# Substitutions in a minibinder against a glycosyl transferase family 28 domain

Target, a glycosyl transferase family 28 C-terminal domain-containing protein from Verrucomicrobiota: MEPPWRVLYMINSGRAAAPVLVQRLAAANETQLTVTVGHDEKLRRSIESICAASARRFEIVGWTNELPQLLARHHLLISKAGGATVQEAIAAKCPMILNQIVPGQEEGNAQLVVETNCGRVSLSQDEVIRAVSDATSDRGKLLQEWSADIAKISRPAAALEIAQFLLAN

Starting binder, 79 residues: SPIKRVFRAFPGLVLVAVRIIFPLVLEMTSDPKDKRDVERDGNAFFEIEAEGDDMEVEEAEDKLEKVLRTLKRVLRKLQ

The two are predicted to dock like this:
């Protein structure tokens, strides 16, 4: 792994506060930011305005069905603790900063990430920025440690077995 | 149904499994109608993660069944 550190911010919820976090992430040293906005056109226009005013350009992605390919070209994911998102990041061996946990639904997903050392929970913007700084410090030592630990639990065969089951039934 | 039970138990892994199958089928078929149907039904299913909390379980299960029906139909034509 070498800088620039490719950071993917998937804006899922907390959309009112997201533009401020995007501005702060875009300013982070030695990083290259990609932001997803899904189908939210109002959010897209807000993020595009921030990009146009930013000293450093960043990539804005709408909705995509190619999330594995997107994750594969990034060193770090920032997202809420969605169950499919966490599993996709594990399959891609992409470390995670979980910036939101939906109560009653997502605590187990966040617990998995912390317990297996696949990333960190950072529920405030200051915590997210600190987590990014920590992860990219020392030539990405923490990113490398997280990626190595994800590799221990990534199980492509489990997904393939489920794929075979889905097609057979 | 067994598919619904597996999806309820492992929704993240089911999504990953469909993401493995989807591009293989899309690449293998040359019929434009089949490509369109696969893309339509796959994209509809993959949106369940993008919306997160807003989609009801029954709606997500229906989208899964529909994309699997389309993928299986197209695969049978390729045999």
């Amino acid at each position: 792994m070498e800088p620039p550190w490719r950071v993917l911010y998937m804006i899922n919820s907390g959309r009112a506060a997201a533009p401020v976090l995007v501005q702060r992430l875009a300013a982070a040293n030695e990083t290259q930011l990609t932001v997803t906005v899904g189908h939210d056109e109002k959010l897209r226009r807000s993020i595009e305005s921030i990009c146009a005013a930013s000293a450093r350009r960043f990539e804005i992605v709408g909705w995509t069905n190619e999330l594995p390919q997107l994750l594969a070209r990034h060193h770090l994911l920032i997202s809420k603790a969605g169950g499919a998102t966490v599993q996709e990041a594990i399959a891609a061996k992409c470390p995670m900063i979980l910036n939101q946990i939906v109560p009653g639904q997502e605590e187990g997903n966040a617990q998995l990430v912390v317990e297996t050392n696949c990333g960190r929970v950072s529920l405030s913007q200051d915590e997210v920025i600190r987590a990014v700084s920590d992860a990219t410090s020392d030539r990405g030592k923490l990113l490398q440690e997280w990626s190595a630990d994800i590799a221990k639990i990534s199980r492509p065969a489990a997904a393939l077995e489920i794929a075979q089951f889905l097609l057979a039934n | 149904s067994p598919i619904k039970r597996v999806f309820r138990a492992f929704p993240g892994l089911v999504l990953v499994a469909v993401r493995i199958i989807f591009p293989l089928v899309l690449e293998m078929t040359s019929d434009p109608k089949d490509k369109r149907d696969v893309e339509r039904d796959g994209n509809a299913f993959f949106e369940i993660e993008a919306e997160g909390d807003d989609m009801e379980v029954e709606e997500a299960e229906d989208k899964l069944e529909k994309v699997l029906r389309t993928l299986k139909r197209v695969l049978r034509k390729l045999q």

The site had two main parts. The target's C-terminal stretch, from Ala159 to Asn169, offered a largely hydrophobic surface to binder helices 1, 2 and 4. A more polar region, including target His39, Trp63, Asn65, Gln87 and Glu88, faced helices 2 and 3. All structures and changes in binding were computed, not measured. Each variant was made from the working design, the best one up to that point, and compared with it.

## 1. D53S/D54E

With D53S/D54E made, the binder was predicted to bind the target better. Binder Asp53, in a loop, had rested against target Val102, whereas Ser53 only grazed Gln105. Position 54 made no lasting contact with either side chain. On binder helix 2, Leu13 gained target Ala158 and Ala159 and Val16 gained Ala84, although Arg19 lost its contacts, including a salt bridge to Glu88. Removing a charge from beside a valine may have helped, but neither substitution was tested alone. Both were carried forward.

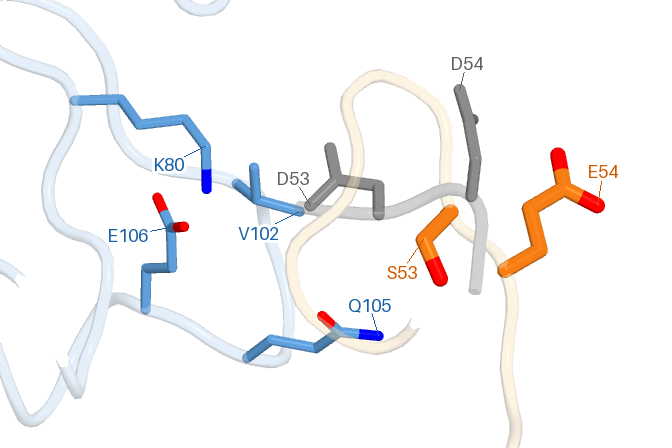
D53S/D54E near target Val102 and Gln105, with old side chains in gray, new ones in orange and target residues in blue. The close-ups each come from a single predicted structure, whose polar contacts are dashed; some don't hold up in repeat predictions, and the text doesn't count them.

## 2. N43D

The predicted affinity of N43D seemed about the same as that of the working design. In these models neither Asn43 nor Asp43, on binder helix 3, held a persistent contact, which may explain why the added charge mattered little. Binder Leu13 lost target Ala159. Asn43 was retained.

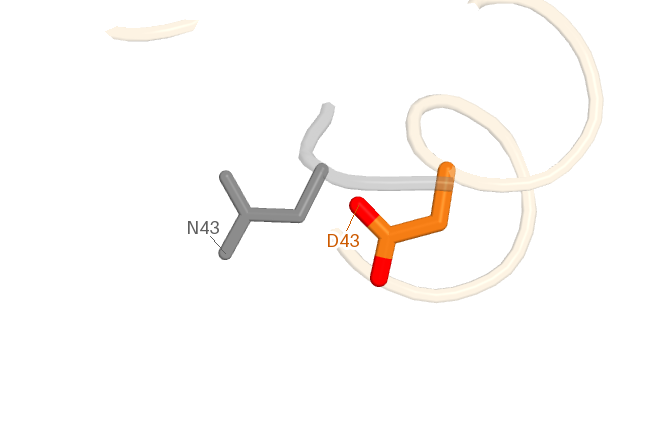
N43D, with no target residue near enough to be drawn.

## 3. V16I/A17V

Modelling placed V16I/A17V far below the working design. On binder helix 2, Val16 had met target Ala84, Glu88 and Ala159, while Ala17 sat against Ile162 and Ala163. The variant could not be placed reliably on the target. Both substitutions added bulk, so crowding was a plausible cause, and the pair was dropped.

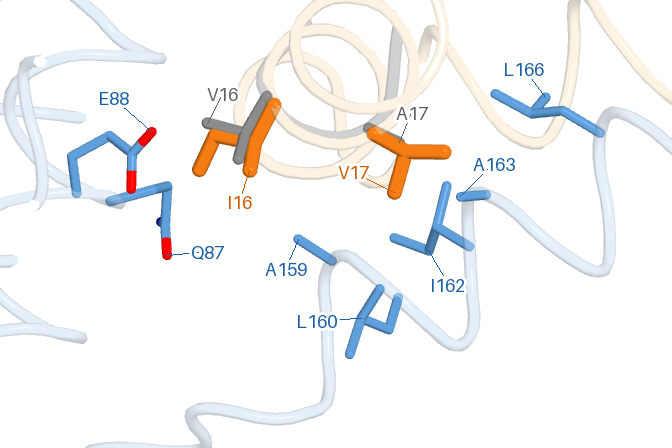
V16I/A17V laid onto the earlier design's pose, near target Glu88, Ala159, Ile162 and Ala163.

## 4. V16H/I20W

V16H/I20W rendered the binder less potent in predicted binding. Binder His16 touched target Gln87 and Glu88 but lacked valine's contacts with Ala84 and Ala159. Trp20 met Ala159 and Leu160, as Ile20 had. Binder Arg19 regained its salt bridge, but Leu13 left target Ala158 and Ala159, and Lys72 lost its hydrogen bond to the Leu166 backbone. The two rings may have shifted helix 2 on this surface. Neither was kept.

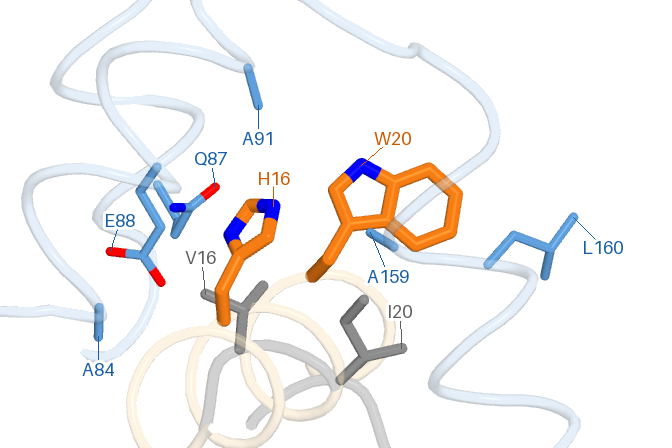
V16H/I20W beside target Gln87, Glu88, Ala159 and Leu160.

## 5. G12P/E51F

For G12P/E51F, computed affinity was lowered relative to the working design. Binder Gly12 had only skimmed target Gly83, Ala84 and Gln87, and Pro12 settled against Gly83. On helix 3, Glu51 had touched target Ser13 and formed a salt bridge with Arg15, while Phe51 found no regular partner. Binder Leu13 and Val16 also lost contacts with target alanines. The missing salt bridge or the rigid proline could have been responsible, and the variant was set aside.

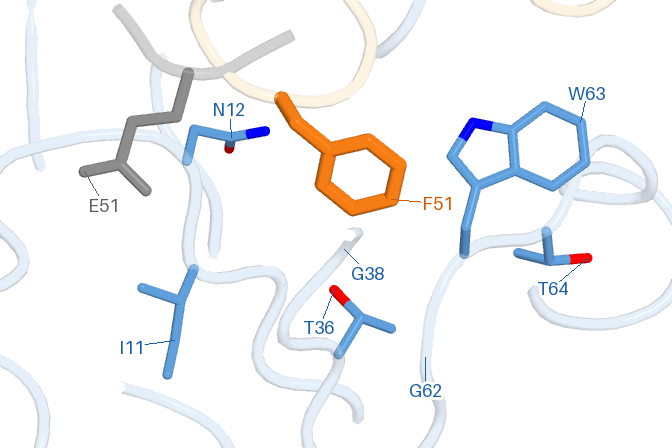
E51F with the old binder laid onto the new pose, near target Ile11, Asn12 and Trp63.

## 6. L13M/E49M

With L13M/E49M made, the binder was expected to bind better. Binder Met13 kept leucine's contacts with target Ala158 and Ala159 but gave up Gln87 and Ile162. Glu49 had hydrogen-bonded to the backbone of target Gly83 and Ala84, whereas Met49 merely brushed Ala84. Binder Val16 moved to target Ala91, Leu15 gained Glu88, and Arg19 recovered its hydrogen bond to the Asn65 backbone.

Flexible methionine may have let helix 2 settle differently, or removing a carboxylate may have lowered the cost of shedding water. Both substitutions entered the working design, their contributions unresolved.

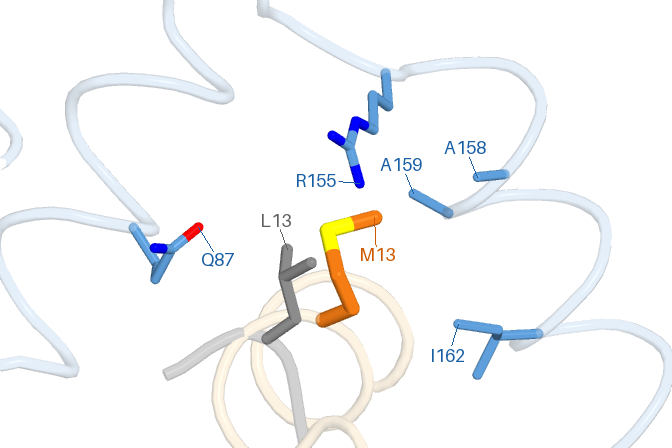
L13M beside target Gln87, Ala158, Ala159 and Ile162.

## 7. I21M

The predicted affinity of I21M appeared lower than that of the working design. Met21, on binder helix 2, met the same target residues as isoleucine, Ala163 and Leu167. Binder Ile20 lost target Ala159, while Val16 gained Gln87 and Glu88. The contacts gave no clear cause, though a stiffer, branched side chain may have fitted this patch better. Ile21 stayed.

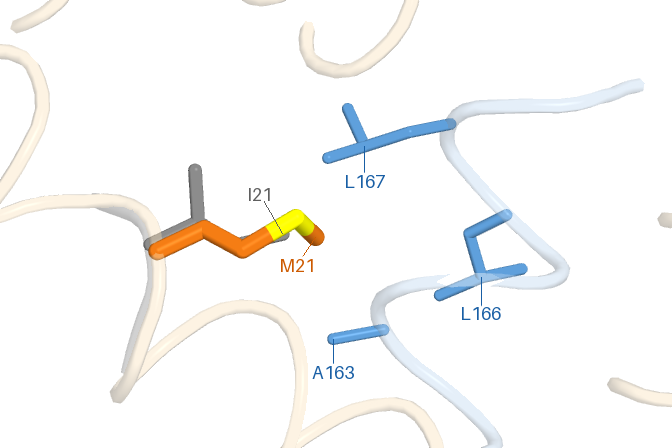
I21M against target Ala163, Leu166 and Leu167.

## 8. V16W/E47Y

Computation put V16W/E47Y far below the working design. Binder Val16 had lain against target Ala91, and Glu47, on helix 3, had hydrogen-bonded to His39 while resting on Trp63. No dependable binding arrangement emerged for the variant. Tryptophan may have been too large, and tyrosine may have failed to replace the carboxylate's interaction. Both were discarded.

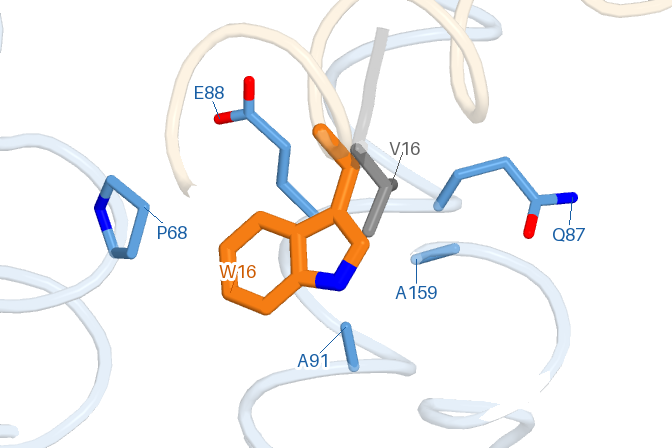
V16W among target Pro68, Gln87, Glu88, Ala91 and Ala159.

## 9. P23R

P23R rendered the binder far more potent in predicted binding. Pro23, in binder helix 2, had scarcely reached target Gln69, while Arg23 lay against it. Binder Val16 also regained target Glu88. Arginine's length probably suited this polar neighbour, and replacing proline, which lacks a backbone amide hydrogen, may have steadied the helix. The substitution was carried forward.

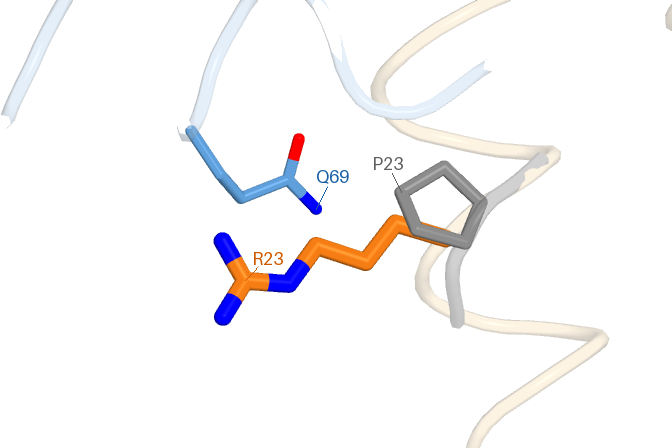
P23R next to target Gln69.

## 10. M13F/A50Y

For M13F/A50Y, expected affinity was sharply lowered. Binder Phe13 met target Arg155 and Ile162 in place of Ala158 and Ala159. Ala50, on helix 3, had been out of contact, whereas Tyr50 reached target Leu67 and Ala84 and hydrogen-bonded to Glu88. Meanwhile, binder Val16 traded Glu88 for Ala159, Ile20 lost Leu160, and Ser53 no longer rested against Gln105. The rings apparently made new contacts at the expense of existing ones, and neither was adopted.

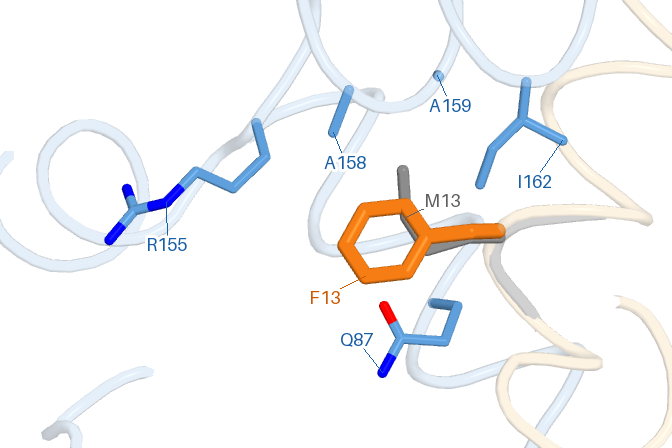
M13F near target Arg155, Ala158, Ala159 and Ile162.

## 11. F46T/L68M

With F46T/L68M made, the binder was predicted to bind far worse. Binder Thr46 still touched target Trp63 and Asn65, and Met68, on helix 4, added Leu167 to leucine's contact with Leu166. Binder Val16 lost target Ala91, and Ser53 lost its hydrogen bond to Gln105. Threonine probably covered the tryptophan less well than a phenyl ring, though its effect was not isolated. The working design was unchanged.

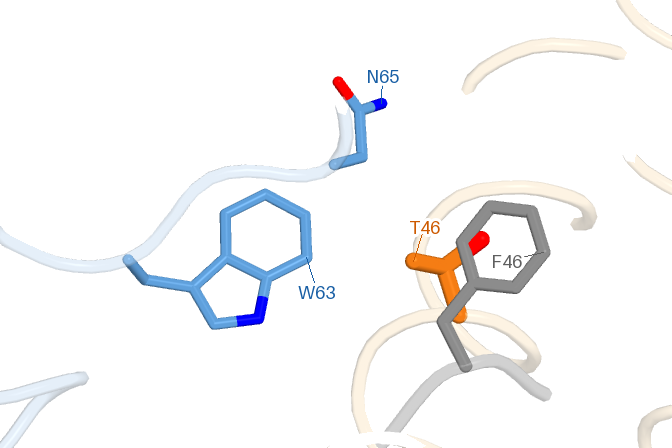
F46T beside target Trp63 and Asn65.

## 12. G12K/E54M

The computed affinity of G12K/E54M seemed far lower than that of the working design. Binder Gly12 had lightly touched target Gln87, but neither Lys12 nor Met54 engaged the target, and Glu54 had not either. Binder Leu15 lost target Glu88, and Val16 lost both Glu88 and Ala91. The effect looked indirect, perhaps a disturbance of helix 2 once its glycine was replaced. The pair was dropped.

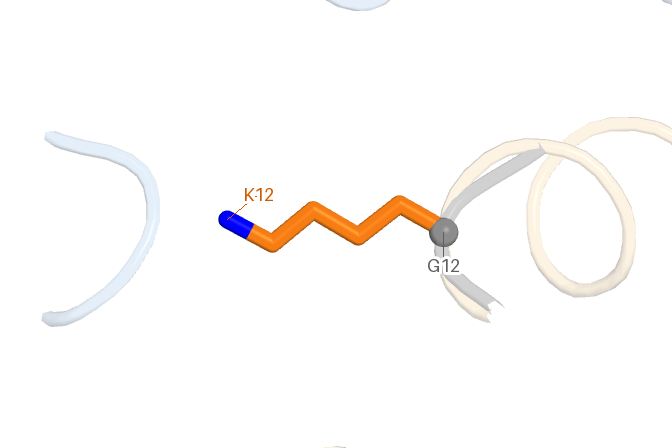
G12K with the old binder laid onto the new pose and no target residue close enough to show.

## 13. E51V/L75K

Modelling placed E51V/L75K below the working design. By this stage binder Glu51 had no stable target partner, and Val51 found none. On helix 4, Lys75 touched target Leu167, as Leu75 had. The unchanged contacts did not explain the result, although a charged side chain may have been a poorer match for that leucine. Neither substitution was kept.

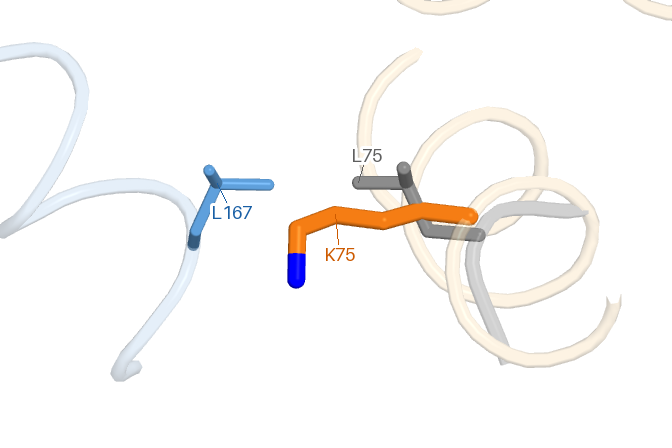
L75K against target Leu167.

## 14. I20E/E54D

I20E/E54D rendered the binder much less potent in predicted binding. Binder Ile20 had rested on target Leu160, a contact that Glu20 did not maintain. Position 54 remained unengaged, and binder Arg19 lost its hydrogen bond to the target Asn65 backbone. Putting a carboxylate where a hydrophobic contact had been was the likelier cause. The variant was set aside.

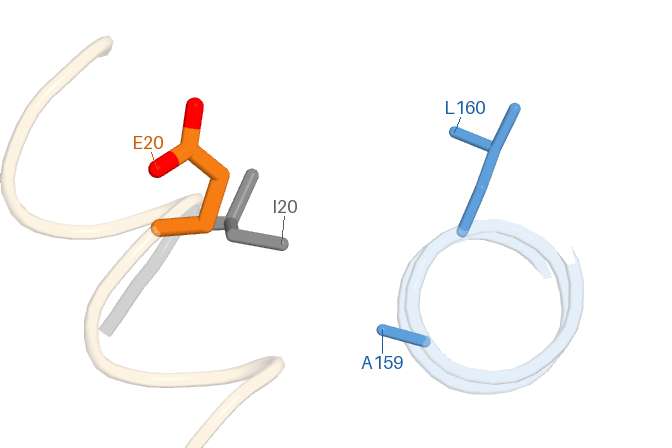
I20E near target Ala159 and Leu160.

## 15. A17E/E47R

For A17E/E47R, modelled affinity was greatly lowered. The variant had no trustworthy placement on the target. Binder Ala17 had fitted against target Ile162 and Ala163, where glutamate would add both bulk and charge. Arg47 reversed the charge of the side chain that had bonded to target His39. Either could have disrupted the interface, and both were discarded.

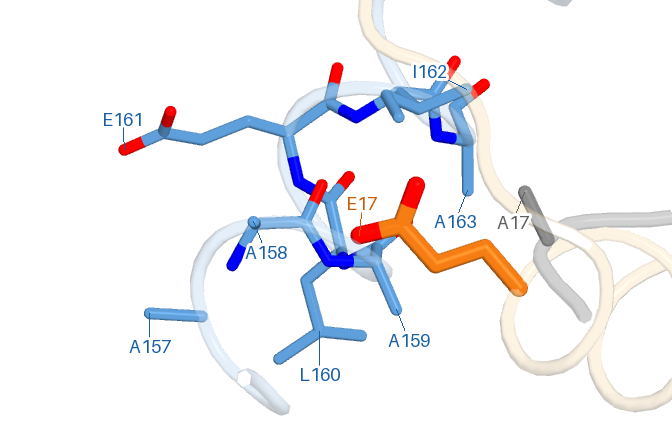
A17E laid onto the earlier design's pose, near target Ala159, Ile162 and Ala163.

## 16. G12N/E47R

With G12N/E47R made, the binder was expected to bind far worse. Again the models gave no reliable complex. The variant replaced binder Gly12, at the edge of target Gln87, and Glu47, the partner of His39 and Trp63. Sharing E47R with the previous variant cast suspicion on arginine, but earlier pairs that replaced Gly12 had also fared poorly. Neither substitution was adopted.

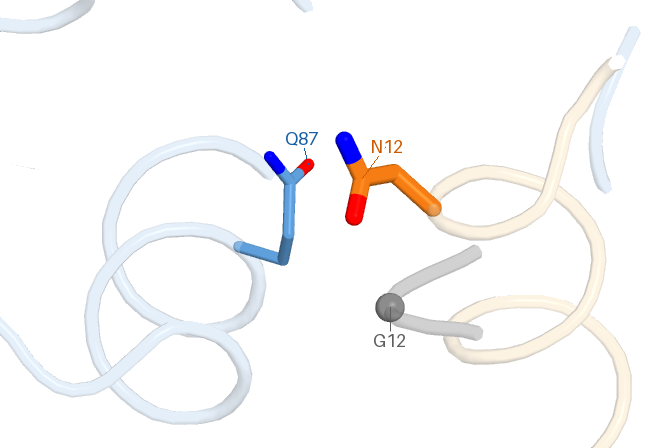
G12N beside target Gln87.

## 17. E47D

The predicted affinity of E47D appeared far lower than that of the working design. Yet binder Asp47 kept the hydrogen bond to target His39, still rested on Trp63, and added a hydrogen bond to it. The contacts therefore did not account for the loss. Aspartate's shorter reach may have strained the fit, and it also favors helices less than glutamate does. Glu47 stayed.

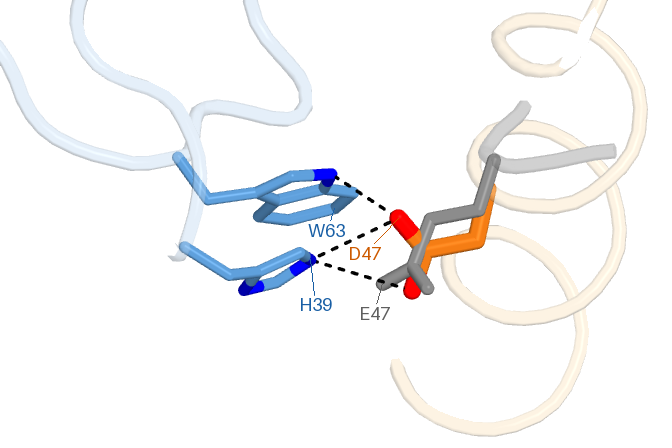
E47D with target His39 and Trp63.

## 18. N43L/S53I

Computation put N43L/S53I far below the working design. In that design, binder Asn43 touched target Trp63 and hydrogen-bonded to Asn65, while Ser53 hydrogen-bonded to Gln105. Leu43 kept only the Trp63 contact, and Ile53 just skirted Gln105. Neither hydrocarbon side chain could bond to these target amides, which plausibly explained the loss. The pair was dropped.

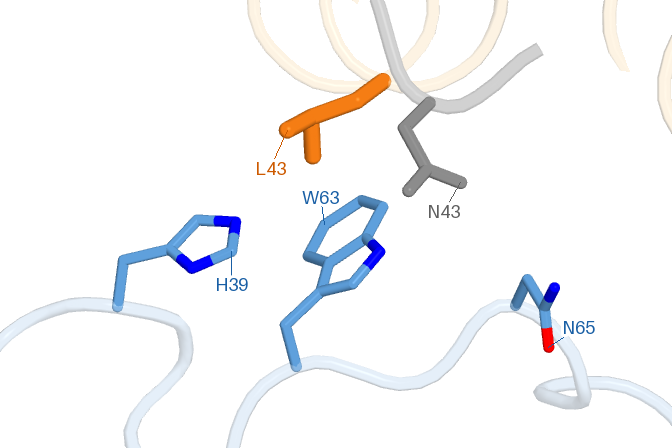
N43L near target His39, Trp63 and Asn65.

## The resulting design

The best design was variant 9, carrying L13M/P23R/E49M/D53S/D54E. It was predicted to bind far better than the starting binder, and its interface was modelled with confidence.

Final sequence: SPIKRVFRAFPGMVLVAVRIIFRLVLEMTSDPKDKRDVERDGNAFFEIMAEGSEMEVEEAEDKLEKVLRTLKRVLRKLQ

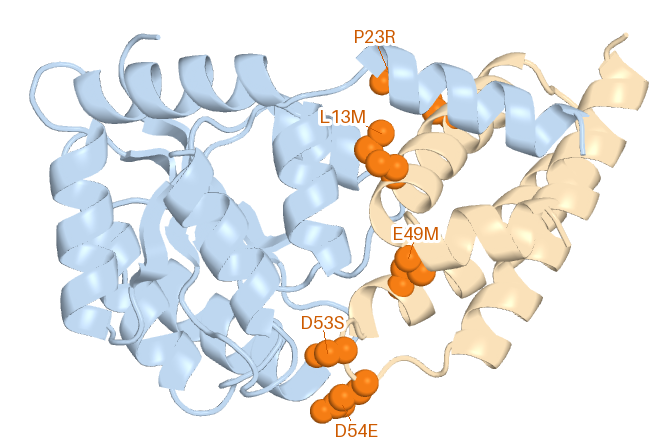
The final complex, with the target in pale blue, the binder in pale orange and side chains that differ from the start as orange spheres.

## What the predictions favored

Along the target's C-terminal helix, the predictions favored closely fitting hydrophobic side chains: binder Met13 at target Ala158 and Ala159, small Ala17 at Ile162 and Ala163, Ile20 at Leu160, and Ile21 at Ala163 and Leu167. Binder Pro2, Ile3, Val6, Leu68 and Leu75 covered target Phe165 to Leu167, with Lys72 bonding to the nearby backbone.

On the polar side, they favored binder Arg23 at target Gln69 and Glu47 at His39 and Trp63, the latter preferred even to aspartate. Single substitutions supported these two choices, along with Ile21. The final model also held compact Val16 against target Glu88 and Ala91, Arg19 in a salt bridge with Glu88, Phe46 against Trp63, and Asn43 and Ser53 hydrogen-bonded to Asn65 and Gln105.

The evidence on what to avoid came mostly from paired substitutions and was less certain. The predictions disfavored variants that enlarged binder positions 16 or 17, replaced Gly12, put charge at 17, 20 or 75, or exchanged hydrogen-bonding side chains at 43 and 53 for hydrophobic ones. They favored preserving the fit of helix 2 over adding contacts with bulky rings.